# Side-chain preferences of a minibinder against a bacterial Nudix protein

The target is a Nudix hydrolase domain-containing protein from a Halobacteriovoraceae bacterium, possibly a single domain of it: MEETKYQGKFVKVTEELIEGETWERVYLNDGVEIFPITKEKKIILIKERRPHEKNKIRLKFVTGLIDNNEDPFLTANREMQEEIGLKAQNLTLLMHRESTGTINNNYYQFIATGLIPSKFPNPDGEDSIISYQAYSIDKIEEFFETGVISWGMSALAILRIKKMLENNEIMVE

The starting design is an 83-residue minibinder: MKEELKEFLEEVKEFRKEVEGFRDAFDDEWFEDFIEFEKNSDDDEEIEKLFKKFNKEQKIYNKMLLLLDYIINLLEKILEIEE

Folding the sequences together gives this model.
Amino acid sequence: MEETKYQGKFVKVTEELIEGETWERVYLNDGVEIFPITKEKKIILIKERRPHEKNKIRLKFVTGLIDNNEDPFLTANREMQEEIGLKAQNLTLLMHRESTGTINNNYYQFIATGLIPSKFPNPDGEDSIISYQAYSIDKIEEFFETGVISWGMSALAILRIKKMLENNEIMVE
Amino acid sequence: MKEELKEFLEEVKEFRKEVEGFRDAFDDEWFEDFIEFEKNSDDDEEIEKLFKKFNKEQKIYNKMLLLLDYIINLLEKILEIEE
């Protein structure tokens, strides 16, 4: 039987005794990552304040947590409207990754096109810096090469998007 | 009148492009300068003061771009109806 050993706001840790062995699991919230693509075939990234990290401002893609079994498509468009003030008319699921092992969650990656202005309020009122800018694929690859951005699932997504753009498989209008 | 609206729409689009260019250049310069400053300073209060200044200016650019996007969207809708 799986037993909860820690329950925080964002993290749950459990133990389970299976055939005389103790197995530990970590459960994280499900999440989304969005790659908004402009008419110029650039991808929008944000700069976010991270006062608890060594680098106090982090360059990242639009991301968010999925609340209470919310449809990931709804989460993705909500996060875009909150963070960059844009709504996607077209939201395409690029990848769904279900991690089921020591670390457990669902993660959804989206391509967003048909970007139109639509701003949702920032509800907490605290000034995390949200600066956003569109970058070329080449510049984003440079960010990975120099370690400015380092997460592997994002790198794989960018490689796939690059190929899709080269093959005219993404309609950016 | 329709041709004048089309010309205005193009002027607004060009202005939006200029504003975005200035915002992007400012953002690039600040990001690089801030990282360099952060490496050389342990004064958290000074770092926060610089962050607030940068954030204030970025919010102004973002508001301008949002307004220009709404204007462009409105003009495009008007021109679609006139067709």

Two binder helices lie against a site made largely of strands, including target K47, R49, I57 and the stretch from S131 to Q133. All structures and binding effects described here are computed rather than measured. Each variant is compared with the baseline, the best design up to that point, and mutations always refer to the binder.

## 1. D27→Y + F54→W

D27→Y + F54→W is predicted to bind more weakly than the starting design. In the first helix, D27 forms a salt bridge with target K47 and hydrogen bonds to target S131 and Q133, while F54, in the second, only grazes S131. The variant cannot be placed reliably on the target. Lost charge pairing or added bulk could be responsible, and neither mutation is kept.

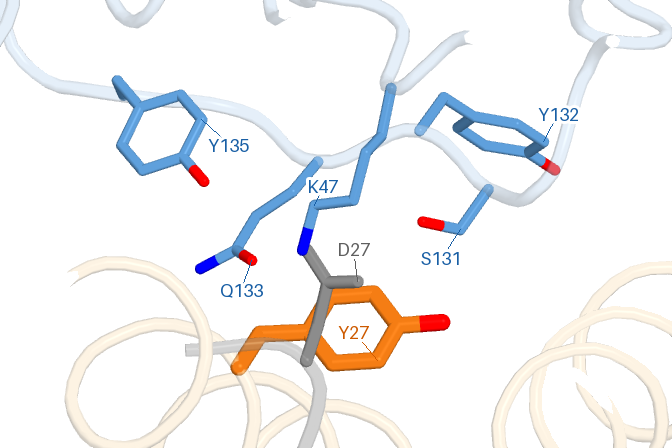
D27→Y near target K47, S131 and Q133, with the old side chain gray, the new one orange and target residues blue. The close-ups each come from a single predicted structure, whose polar contacts are dashed; the description keeps to bonds found in a majority of the models.

## 2. F31→W

F31→W, in the first helix, ranks better and becomes the baseline. The phenylalanine rests on target K47 and I57. In a shifted pose, tryptophan retains K47, reaches target L59, F143 and V148, and hydrogen bonds to target Y135. The larger ring probably covers this hydrophobic patch more fully. The shift also brings binder R16 into a salt bridge with target E40.

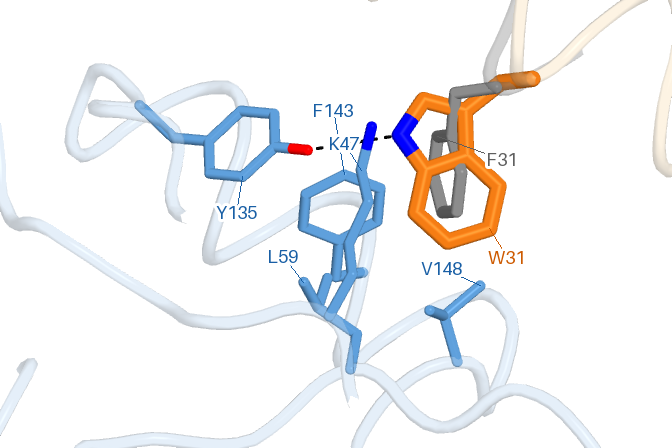
F31→W with target K47, L59, Y135, F143 and V148, the old binder overlaid on the new pose.

## 3. R23→Q

R23→Q is predicted to bind much more tightly and is carried forward. Both side chains lie against target Q133 from the first helix, although only arginine hydrogen bonds to it. Elsewhere, binder D28 gains a salt bridge with target K139, while binder W31 loses its bond to target Y135. Removing a positive charge may suit this lysine-rich surface, but the contacts do not explain so large a gain.

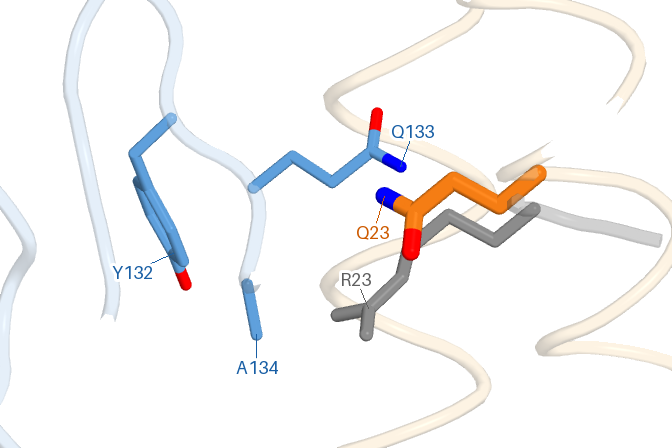
R23→Q beside target Y132, Q133 and A134.

## 4. F51→E + N55→Q

The second-helix pair F51→E + N55→Q is expected to hurt. F51 spans target K47, R49, I57 and I129, of which glutamate retains only I57. Binder N55 hydrogen bonds to target S131, whereas glutamine rests on target I130, and the pose moves. Loss of the aromatic surface is a plausible cause, though the two effects cannot be separated. The baseline stands.

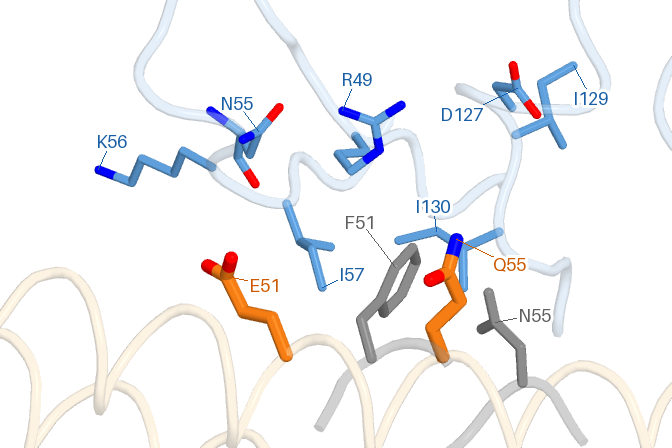
F51→E + N55→Q among target R49, I57, I129 and I130.

## 5. N73→S

N73→S ranks about the same and is not adopted. Neither side chain at this second-helix position makes lasting contact with the target, which probably accounts for the indifference. Binder D44 and I47 gain contacts with target K56 without changing the outcome.

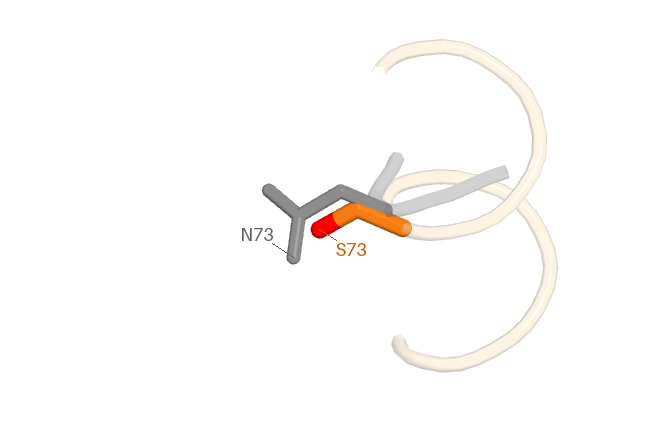
N73→S, with no target residue near enough to be drawn.

## 6. F51→I

On its own, F51→I ranks worse, so phenylalanine stays. Isoleucine keeps target I57 and adds I130, but gives up K47, R49 and I129. Hydrophobicity alone thus appears insufficient. A flat ring can lie along the long side chains of lysine and arginine, a reach that the shorter, branched isoleucine may lack.

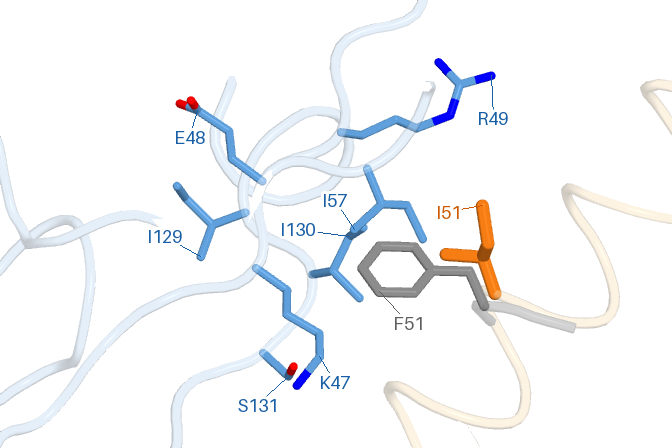
F51→I with target K47, R49, I57, I129 and I130.

## 7. Q23→M + D44→S

Q23→M + D44→S is computed to be unfavorable and is set aside. Methionine lies against target Q133 as glutamine does. In the second helix, D44 hydrogen bonds to target loop residue N55, while serine merely brushes target K54. The salt bridges from binder R16 to target E40 and from binder E20 to target K42 also disappear. These losses may matter, but cannot be assigned to either mutation.

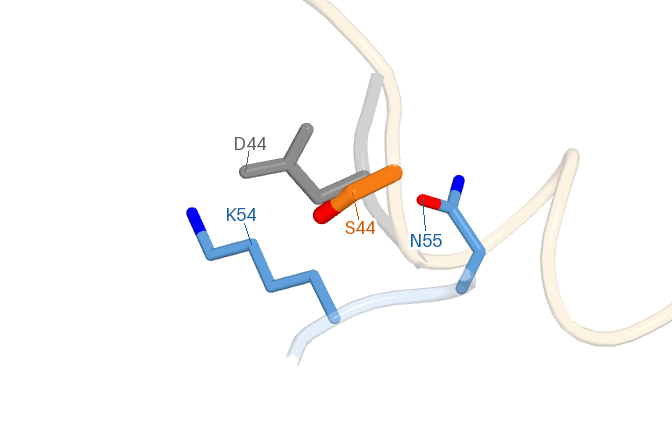
D44→S near target K54 and N55, the old binder overlaid on the new pose.

## 8. E20→A + D24→M

With E20→A + D24→M, the design is predicted to bind far more weakly, and the baseline is retained. Both first-helix carboxylates pair with target K42, and D24 also hydrogen bonds to target Q133. Alanine makes no lasting contact, while methionine rests on target Q133 and Y135. The pose shifts, and binder W30 leaves target K47 and I57. Although E20 sits near the like-charged target E40, leaving K42 without these partners probably costs more than that relief is worth.

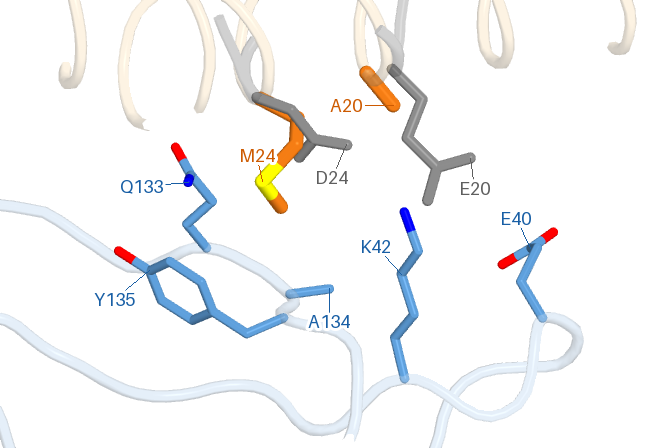
E20→A + D24→M with target E40, K42, Q133 and Y135.

## 9. Q23→S + D44→E

Q23→S + D44→E ranks worse and is dropped. Serine hydrogen bonds to target Q133 instead of packing against it, and the longer glutamate trades target N55 for a salt bridge with target K56. Meanwhile, binder R16 loses its pairing with target E40, and binder W30 parts from target I57. The new polar contacts apparently fail to compensate, though neither mutation is isolated.

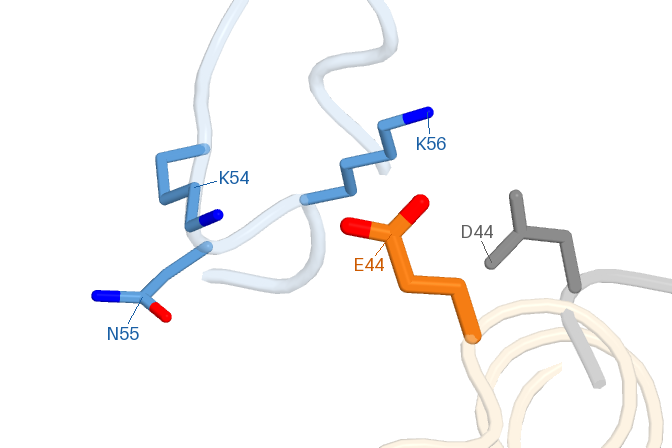
D44→E beside target K54, N55 and K56.

## 10. F54→D + Q58→H

F54→D + Q58→H is expected to help and becomes the baseline. Both positions lie in the second helix. F54 only leans on target K47, whereas aspartate adds a salt bridge to it, a hydrogen bond to target S131 and contact with target I130. Histidine exchanges the glutamine's hydrogen bond to target Q133 for one to K47, and packs against S131 and Q133. Polar partners around the target lysine plausibly explain the gain, which belongs to the pair jointly.

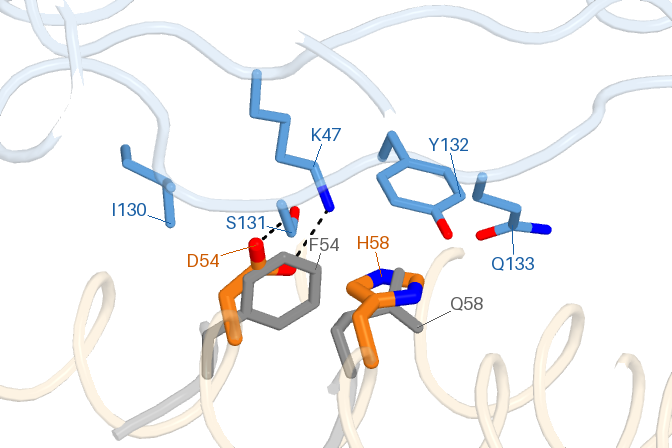
F54→D + Q58→H with target K47, I130, S131 and Q133.

## 11. N62→L

N62→L is computed to be strongly unfavorable and is not retained. From the second helix, N62 packs against target Y132 and hydrogen bonds to its backbone. With leucine, no dependable binding arrangement emerges. Leucine is similar in size but has no polar side-chain group, suggesting that the backbone hydrogen bond helps hold the binder in register.

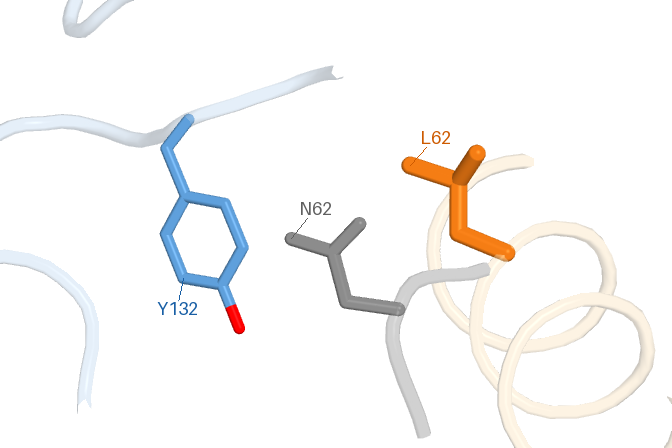
N62→L beside target Y132, the variant overlaid on the earlier design's pose.

## 12. Q23→N + N62→L

Q23→N + N62→L ranks far worse, leaving the baseline unchanged. The position of the binder is again uncertain, so the contacts of Q23 with target Q133 and of N62 with target Y132 have no reliable counterparts. Since N62→L alone has this effect, little can be inferred about asparagine at position 23.

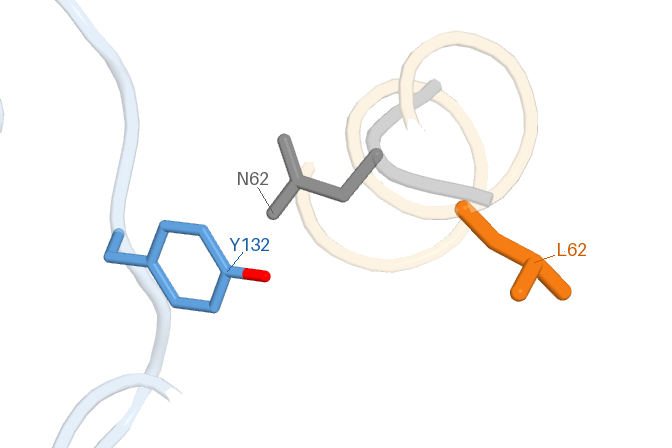
N62→L and target Y132, with this variant superimposed on the earlier design's pose.

## 13. F51→L + D54→H

Much weaker binding is predicted for F51→L + D54→H, which is discarded. Of the phenylalanine's target partners, now R49, I57 and I130, leucine keeps only I57. Histidine hydrogen bonds to target K47 but lacks the aspartate's salt bridge and its contacts with target I130 and S131. Binder W30 and R16 also lose contacts. Reduced packing and lost charge pairing may both contribute.

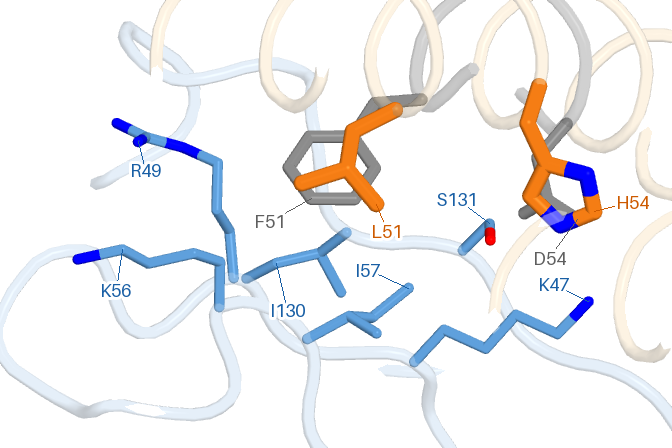
F51→L + D54→H among target K47, R49, I57, I130 and S131.

## 14. F34→T

F34→T is expected to hurt and is not carried forward. The first-helix phenylalanine covers target I57, while the small, polar threonine makes no sustained contact. No other contact changes appear, so lost hydrophobic packing is the likeliest explanation.

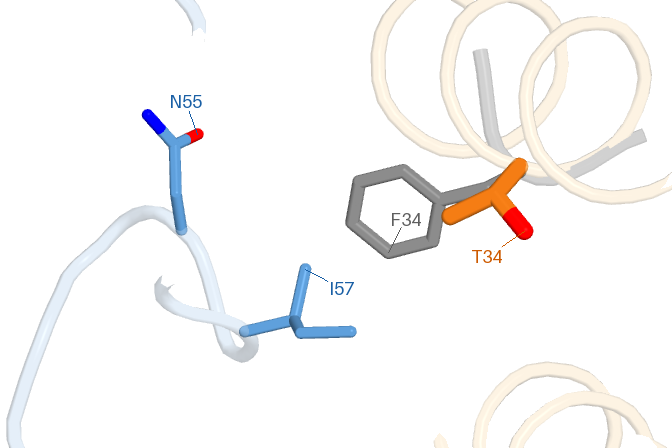
F34→T near target N55 and I57.

## 15. D44→K + N55→K

D44→K + N55→K leaves predicted binding essentially unchanged, and the baseline stays. Lysine at position 44 forfeits the aspartate's salt bridge with target K56. At binder position 55, lysine still touches target I130 but loses the asparagine's hydrogen bond to its backbone. Both interactions may be dispensable, unless the mutations offset each other.

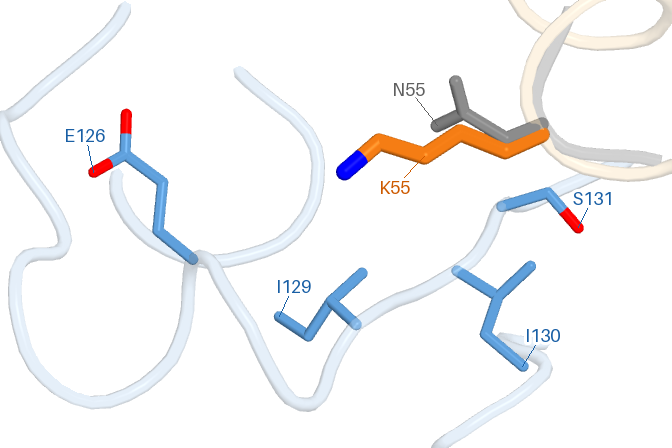
N55→K with target E126, I129, I130 and S131.

## What the predictions favor

The best design overall carries R23→Q + F31→W + F54→D + Q58→H. It ranks far better than the start, and its interface is modelled with confidence.

Its sequence is: MKEELKEFLEEVKEFRKEVEGFQDAFDDEWWEDFIEFEKNSDDDEEIEKLFKKDNKEHKIYNKMLLLLDYIINLLEKILEIEE

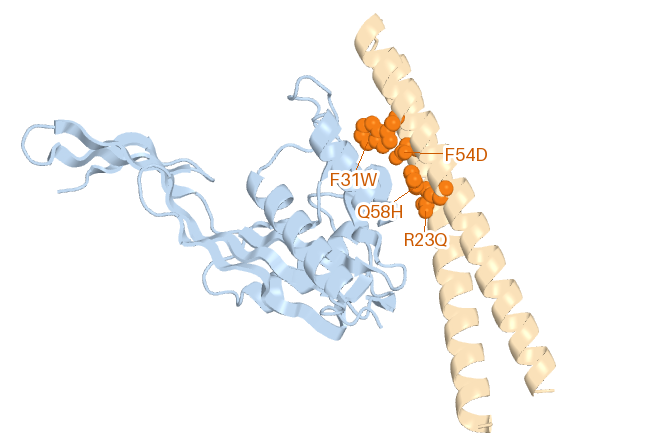
The final complex, with the target pale blue, the binder pale orange and side chains that differ from the start as orange spheres.

The predictions favor aromatic side chains over the target's nonpolar surfaces: binder W31 against L59, F143 and V148, F34 against I57, and F51 across R49, I57 and I130. The target's lysines appear to want acidic or polar partners, with binder E20 and D24 facing K42, and binder D27, D54 and H58 surrounding K47. Much of that evidence comes from paired mutations. Along the target strand, neutral amides are favored, with binder Q23 against Q133 and binder N62 bonding to the backbone of Y132.

The changes to avoid are smaller, nonaromatic residues at binder positions 34 and 51, arginine at 23, leucine at 62, and joint removal of the acids at 20 and 24. Binder position 73, and perhaps 44 and 55, appear more tolerant.